# Mutating an antibody against a dinitrogenase cofactor biosynthesis domain

A methionine in a loop just past a helix was the most distinctive residue of this site, a hydrophobic landmark on a surface rich in aspartate and glutamate. It belonged to a dinitrogenase iron-molybdenum cofactor biosynthesis domain-containing protein from Lachnospiraceae, and the binder was an antibody Fv.

Target sequence: MKKIAITVNNENDNIYWQFGHCPRFKVFEVNDENHIVSYGYLPAGDDQGGQKLEAMVQNDVSVIISEGMGPGVVDKIEEEGLSIDVYAGVKGKADDAIIKYLAGMLEDDLLTVH

Starting antibody: VH: EVQLVESGGGLVQPKGSLKLSCAASGFTFSKREMNWVRQAPGKGLEWVARIRPKTSNYVTYYADSVKDRFTISRDDSQSMLYLQMNNLKTEDTAMYYCVRDIAGYWGQGTSVTVSS VL: DIQMTQSPASLSASVGETVTITCRASGNIGYNLAWFQQKQGKSPQLLVYNAFDLKDGVPSRFSGSGSGTQYSLKINSLQPEDFGSYYCQHGYTTPLTFGGGTKLEIK

A model of the two together, with the target as the first chain:
Amino acid sequence: MKKIAITVNNENDNIYWQFGHCPRFKVFEVNDENHIVSYGYLPAGDDQGGQKLEAMVQNDVSVIISEGMGPGVVDKIEEEGLSIDVYAGVKGKADDAIIKYLAGMLEDDLLTVH
Amino acid sequence: EVQLVESGGGLVQPKGSLKLSCAASGFTFSKREMNWVRQAPGKGLEWVARIRPKTSNYVTYYADSVKDRFTISRDDSQSMLYLQMNNLKTEDTAMYYCVRDIAGYWGQGTSVTVSS
Amino acid sequence: DIQMTQSPASLSASVGETVTITCRASGNIGYNLAWFQQKQGKSPQLLVYNAFDLKDGVPSRFSGSGSGTQYSLKINSLQPEDFGSYYCQHGYTTPLTFGGGTKLEIK
């Protein structure tokens, strides 16, 4: 089983513009055949990116998808040896992004990190 | 630009062995699922094997036709995909393609011929 | 294992015509279907993924449709460069099987 967290706003499942300030995550649980088994929402905690990354680790999230991603979060993942893949520069609805990710068509665009 | 370059194909006798390589560039190799797909001369496409990324514990999958004879592996530090082929049969004669993810990007292929 | 039955096996059409190629899966694949074009002597190239979504750079005259076990690729206003072989593949569960292919010949 694998968990993919996507930043979303409070009102709908549009991807939030930045990881560090997102109000919540839509978290998809996916089996070893990449089938979506379930999904739920995870509150993101306070406005600090470090608390949000800790929540990802505590919930066994292995993939983070967002529009914006601070370089400090990416650096911390590397420094701590966390088994988390990051996809940045992603816009639109979370449900469209997860389908694109599972098809292998979601590109990694770290140049859009905010 | 995504590039996948296969190598290591050639002529081999039945029951022989061969190791194929695929050099990847233009993307973060370590996050991608990788596959081998083959095409016998004048025939259709056949999926051969899949290996998942490190975050999915490098889980491997094989077509029944190659199970226990072929081993897919990867070296993320060198961005290389491999296919070790043992106990080769004439039915394994094909062009072998390196494929990123389920189907999105294909290499040019490397030819394997198994013949006495 | 899920098998893909692709039809027709071959098709001949004139420039400007609209053609449709179909694939039937032996079980529900949940829109996990891709379409590929292969020109003679070349690698396959992705046209459509997730049943409906065109890969970037693919002309809008290509479109995918379907649900459950039945899927189609439609090519509107056929062009000379569209000749070649076409394959479907499901990505739902291993083995990730392909259809038998369709050879499209332009008159």

All structures and outcomes here were predicted by computation, and none was measured. Residues are numbered sequentially along each chain, with those of the antibody marked heavy or light. Each variant was made from, and compared with, the best design so far, called the working design.

## Heavy Lys31Tyr

Heavy Lys31, in CDR-H1, lay against target Asp85, Tyr87 and Asp108, formed a salt bridge with Asp108 and hydrogen-bonded to the Val86 backbone. With tyrosine there, predicted affinity fell far below that of the working design.

The variant could not be placed reliably on the target. Losing the salt bridge may have been too costly in this background.

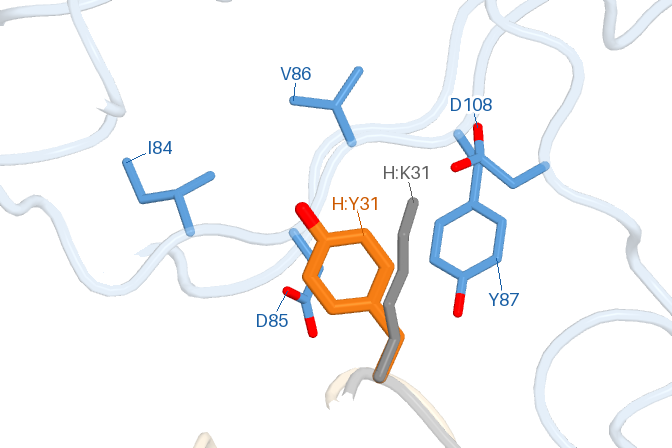
Heavy Lys31Tyr overlaid on the earlier pose, with the old side chain in gray, the new in orange, and target Ile84, Asp85, Val86, Tyr87 and Asp108 in blue. Only one of the repeated predictions is pictured each time, with dashes for its possible hydrogen bonds; only those that persist from model to model count as bonds in the text.

## Light Tyr49Trp

Light Tyr49, a framework residue, rested on target Ala103 and on Met105, the landmark methionine. The prediction was that tryptophan greatly weakened binding.

No dependable complex emerged to show why. Perhaps the larger ring was hard to accommodate in the interface as it then stood.

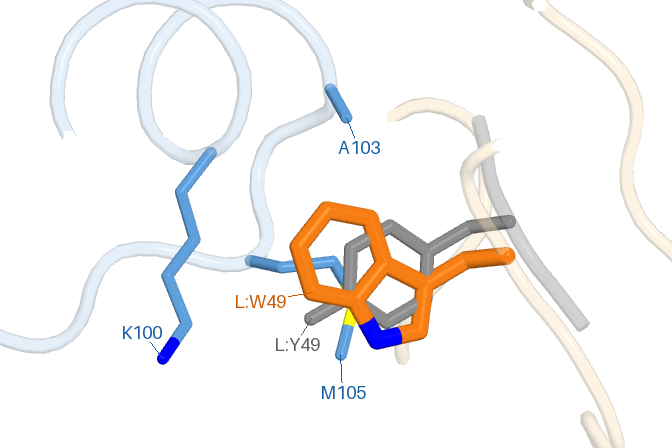
Light Tyr49Trp beside target Lys100, Ala103 and Met105.

## Light Thr93Arg

Light Thr93, in CDR-L3, only grazed target Glu33 and His35. As a result of the mutation to arginine, computed affinity increased, and the variant became the working design.

Light Arg93 packed against target Glu33. No salt bridge appeared, but a long, positive side chain plausibly suited this acidic loop.

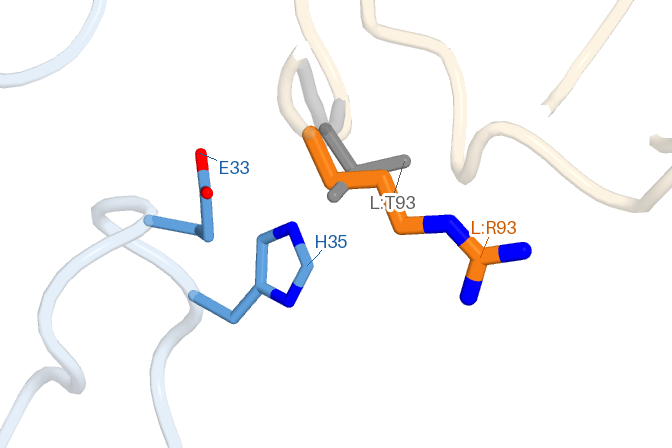
Light Thr93Arg beside target Glu33 and His35.

## Heavy Gly104Tyr and light Thr94Asp

Heavy Gly104, in CDR-H3, brushed target Met105, while light Thr94, in CDR-L3, hydrogen-bonded to target Glu33 through both backbone and side chain. Modelled affinity showed a steep decline from the working design, and neither mutation was kept.

The binding geometry was uncertain. Tyrosine may have been too bulky for the glycine's place, or aspartate may have repelled target Glu33; the effects could not be separated.

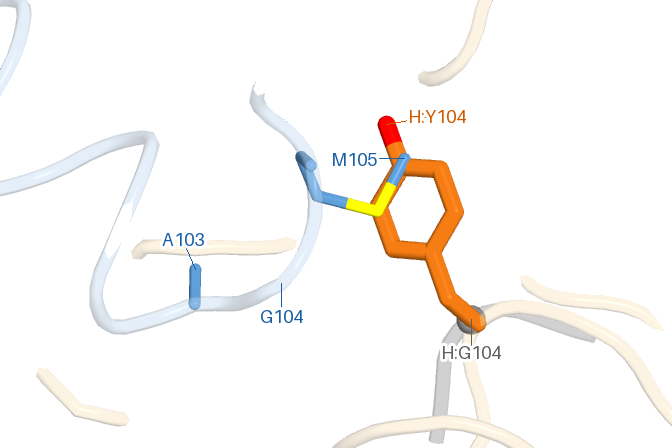
Heavy Gly104Tyr overlaid on the earlier pose, near target Ala103, Gly104 and Met105.

## Heavy Thr28His

Heavy Thr28, in CDR-H1, had no consistent contact with the target. Histidine was predicted to leave binding about unchanged, so the working design retained threonine.

Heavy His28 hydrogen-bonded to and packed against target Asp108, but light Asn50 lost its packing on target Ile99. The gain and loss may have offset each other.

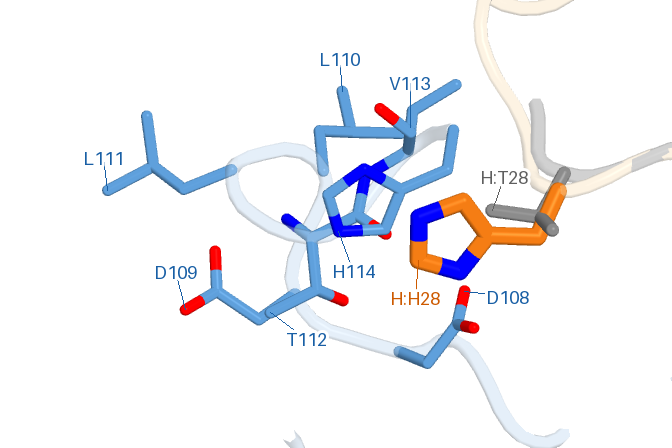
Heavy Thr28His beside the target segment from Asp108 to His114.

## Heavy Arg52Glu and heavy Ile102Val

Heavy Arg52, in CDR-H2, held target Asp32 through a salt bridge, packing and a hydrogen bond to its backbone. It also hydrogen-bonded to target Asn34 and sat near the like charge of target Lys2. Heavy Ile102, in CDR-H3, just reached target Leu102. With both mutations, expected affinity decreased sharply, and the pair was discarded.

The new contacts could not be read reliably. Placing a negative charge beside target Asp32 seemed the likelier cause, although the valine was never tested alone.

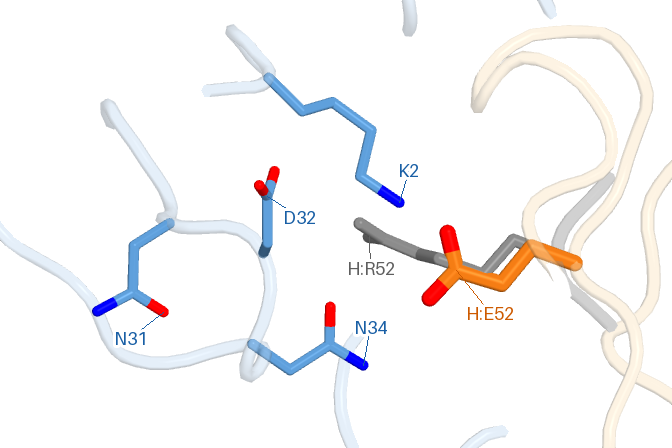
Heavy Arg52Glu beside target Lys2, Asn31, Asp32 and Asn34.

## Heavy Thr28His and heavy Lys31Tyr

This variant combined two earlier CDR-H1 mutations. Heavy Thr28 still lacked a steady partner, and heavy Lys31 contacted target Asp85, Val86 and Tyr87 and paired with Asp108. Predicted affinity improved over the working design, and both mutations were carried forward.

Heavy His28 hydrogen-bonded to target Asp108 and lay against it and Leu110. Heavy Tyr31 packed against target Asp85, Tyr87 and Asp108 and kept the bond to the Val86 backbone. Heavy Thr55 switched its hydrogen bond from target Asp85 to Lys2 and met Ser62, while light Asn50 let go of target Ile99.

Neither mutation had helped alone. One reading is that histidine supplied target Asp108 with a polar partner, making the lysine dispensable and letting the aromatic packing pay off.

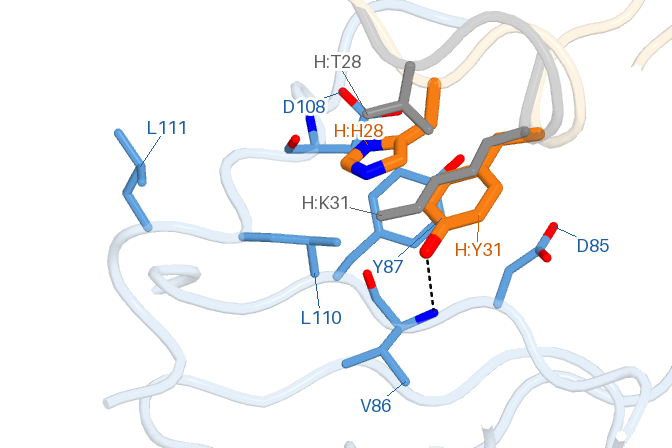
Heavy Thr28His and Lys31Tyr beside target Asp85, Val86, Tyr87, Asp108, Leu110 and Leu111.

## Heavy Val59Arg

Heavy Val59, in CDR-H2, made only glancing contact with target Asp32. The computation suggested that arginine weakened binding severely, and valine stayed.

No well-defined complex was available to explain this. A nearby acid might seem to invite arginine, but the long side chain may have crowded heavy Arg52, which already occupied that spot.

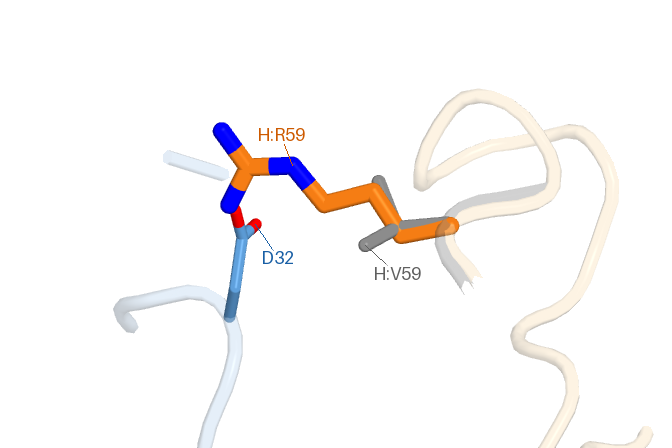
Heavy Val59Arg overlaid on the earlier pose, near target Asp32.

## Heavy Thr55Ser and light Tyr49Trp

Heavy Thr55, in CDR-H2, hydrogen-bonded to target Lys2 and leaned on Ser62, while light Tyr49 still covered target Ala103 and Met105. As a result of these mutations, modelled affinity increased, and both entered the working design.

Heavy Ser55 kept the bond to target Lys2 without the Ser62 contact, and light Trp49 spread across target Lys100, Ala103 and Met105. Heavy Arg100 lost a hydrogen bond to the backbone of target Gly104. The broader ring may have covered the helix end better. Since it had failed earlier, any benefit probably depended on the serine or on the mutations adopted in between.

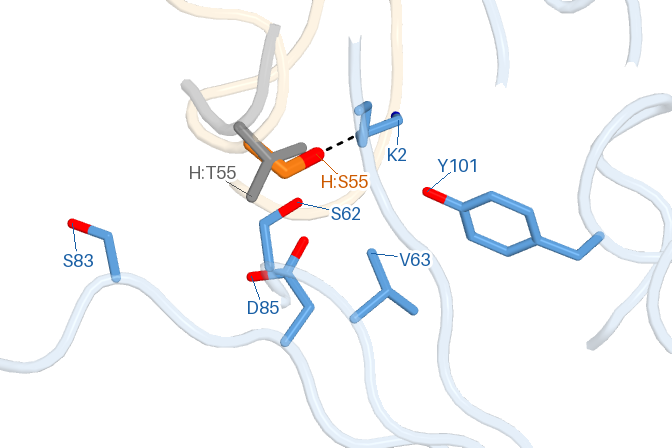
Heavy Thr55Ser beside target Lys2, Ser62, Val63, Ser83, Asp85 and Tyr101.

## Heavy Tyr31Leu and heavy Ser55Ala

Heavy Tyr31 sat against target Asp85, Tyr87 and Asp108 and bonded to the Val86 backbone, while heavy Ser55 bonded to target Lys2. Computed affinity for this pair fell far below that of the working design, which was retained.

The antibody's placement became uncertain. Both mutations removed a hydroxyl and one also removed an aromatic ring, so lost hydrogen bonding, poorer packing or both could have been responsible.

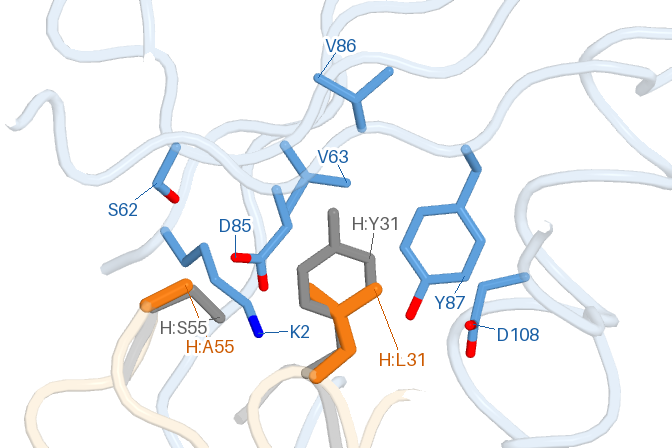
Heavy Tyr31Leu and Ser55Ala overlaid on the earlier pose, near target Lys2, Ser62, Asp85, Val86, Tyr87 and Asp108.

## Heavy Tyr31Lys and light Trp49Tyr

These mutations restored two starting residues, replacing heavy Tyr31 on the patch around target Tyr87 and light Trp49 on target Lys100, Ala103 and Met105. The prediction was that they weakened binding greatly, so the working design stood.

Heavy Lys31 recovered its salt bridge with target Asp108. Heavy Arg32 and Arg52 gained bridges to target Glu107 and Asp32, respectively, and heavy Ser55 bonded to target Asp85. However, light Tyr49 touched only target Met105, and heavy His28 lost packing and a backbone hydrogen bond with target Asp108. The added charge pairs apparently could not repay those losses, though neither reversal could be blamed individually.

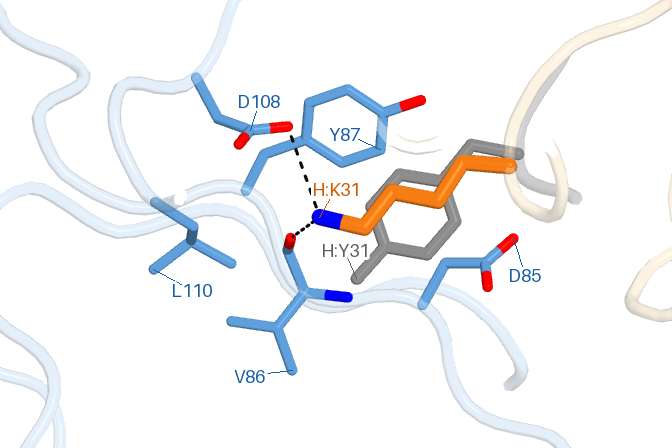
Heavy Tyr31Lys beside target Asp85, Val86, Tyr87, Asp108 and Leu110.

## Heavy Lys54Arg

Heavy Lys54, in CDR-H2, lay against target Ser83. With arginine in its place, predicted affinity increased, and the mutation was adopted.

Heavy Arg54 formed a salt bridge with target Asp85. Because the charge was unchanged, the gain likely came from the reach and geometry of the guanidinium group, which pairs well with a carboxylate.

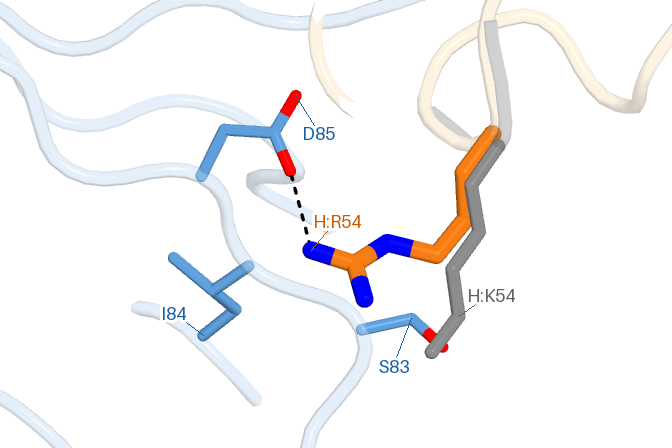
Heavy Lys54Arg beside target Ser83, Ile84 and Asp85.

## Heavy Ile102Thr

Heavy Ile102 had no lasting target contact at this stage. Expected affinity with threonine showed no real departure from the working design, and isoleucine remained.

Heavy Thr102 merely skimmed target Ala103. With so little contact, the change in polarity probably mattered little.

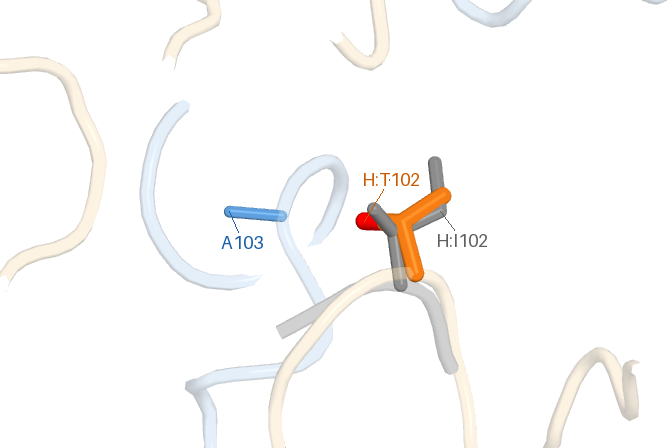
Heavy Ile102Thr beside target Ala103.

## Heavy Arg52Ser and light Tyr92Thr

Heavy Arg52, still near target Lys2, hydrogen-bonded to target Asn34 and the Asp32 backbone. Light Tyr92, in CDR-L3, packed against target His35 and bonded to it through its own backbone. Together the mutations were predicted to weaken binding, and they were dropped.

Heavy Ser52 found no steady partner, light Thr92 kept only the backbone bond, and light Thr94 lost a hydrogen bond to target Glu33. Any relief of repulsion from target Lys2 seemed outweighed by the reduced contact with this loop.

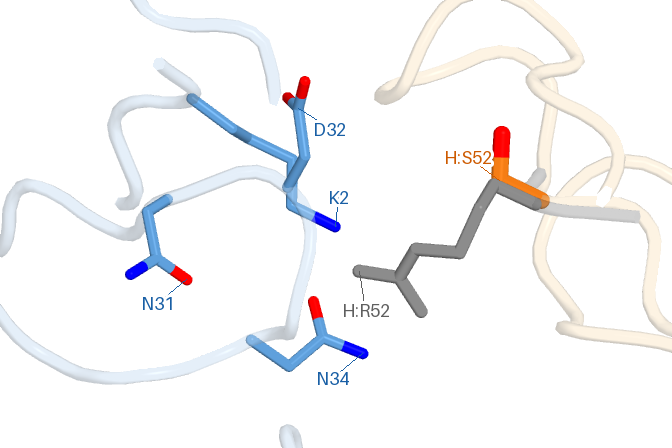
Heavy Arg52Ser beside target Lys2, Asn31, Asp32 and Asn34.

## Heavy Arg32Gly

Heavy Arg32, in CDR-H1, hydrogen-bonded to the backbones of target Gly104 and Leu106 and formed a salt bridge with Glu107. As a result of the mutation to glycine, computed affinity decreased steeply, and arginine was kept.

Heavy Gly32 made no stable contact, and the antibody shifted on the target. The arginine had probably anchored its orientation.

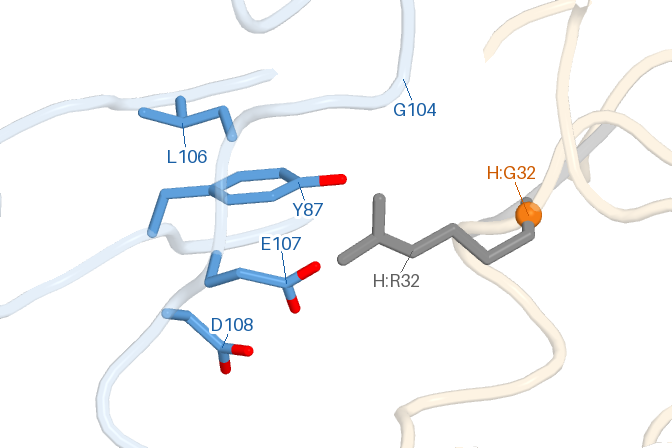
Heavy Arg32Gly beside target Tyr87, Gly104, Leu106, Glu107 and Asp108.

## Heavy Asp101Ser

Heavy Asp101, in CDR-H3, rested against target Gly104. With serine, modelled affinity showed a large decline from the working design, and the mutation was set aside.

No reliable arrangement was found, and the modest original contact did not explain so large an effect. The aspartate may have helped to shape its own loop.

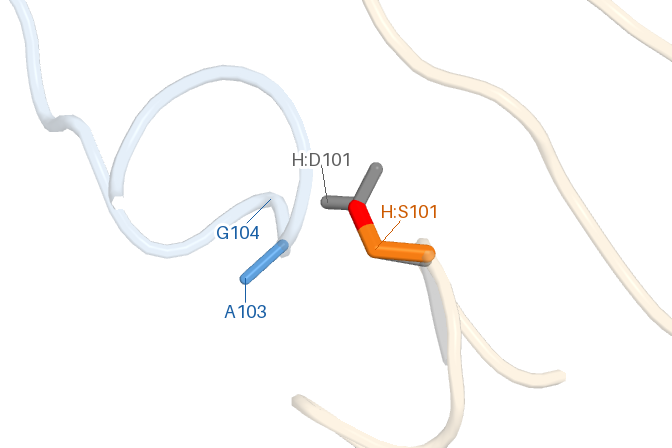
Heavy Asp101Ser overlaid on the earlier pose, near target Ala103 and Gly104.

## The resulting design

The best design carried heavy Thr28His, Lys31Tyr, Lys54Arg and Thr55Ser with light Tyr49Trp and Thr93Arg. Its predicted binding was far better than that of the starting antibody.

Final antibody: VH: EVQLVESGGGLVQPKGSLKLSCAASGFHFSYREMNWVRQAPGKGLEWVARIRPRSSNYVTYYADSVKDRFTISRDDSQSMLYLQMNNLKTEDTAMYYCVRDIAGYWGQGTSVTVSS VL: DIQMTQSPASLSASVGETVTITCRASGNIGYNLAWFQQKQGKSPQLLVWNAFDLKDGVPSRFSGSGSGTQYSLKINSLQPEDFGSYYCQHGYRTPLTFGGGTKLEIK

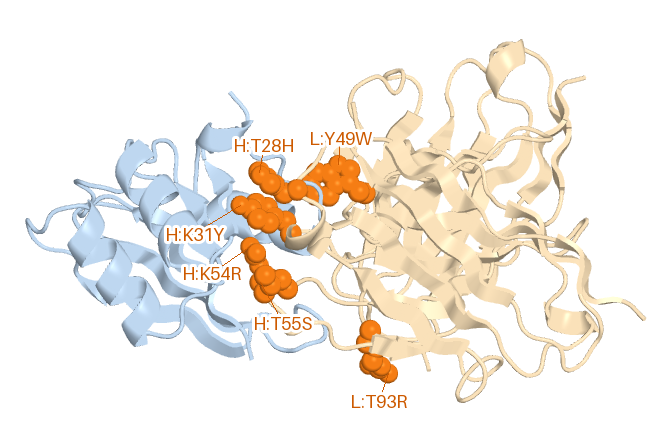
The whole final complex, with the target in pale blue, the antibody in pale orange and the side chains that differ from the start as orange spheres.

## What the predictions favored

The predictions favored arginines placed to meet the target's acidic residues and backbone: heavy Arg32 at target Gly104, Leu106 and Glu107, heavy Arg54 at target Asp85, and heavy Arg52 at target Asp32 and Asn34. Heavy Arg100 also paired with target Glu107, while heavy Arg50, light Arg93 and light Thr94 surrounded target Glu33. Small hydroxyl side chains, heavy Ser55 and Ser56, served target Lys2.

Aromatic rings supplied much of the packing, with light Trp49 over target Met105 and the helix end, heavy Tyr31 against target Tyr87, and light Tyr92 on target His35. Context mattered: heavy Tyr31 was favored with heavy His28 beside target Asp108, and light Trp49 only in a later background containing heavy Ser55.

The predictions argued against trimming heavy Arg32 or Asp101 and against arginine at heavy position 59. Paired mutations gave less specific warnings against acids facing target Asp32 and Glu33, bulk at heavy Gly104, and shortened side chains at heavy positions 31, 52 and 55 or light position 92.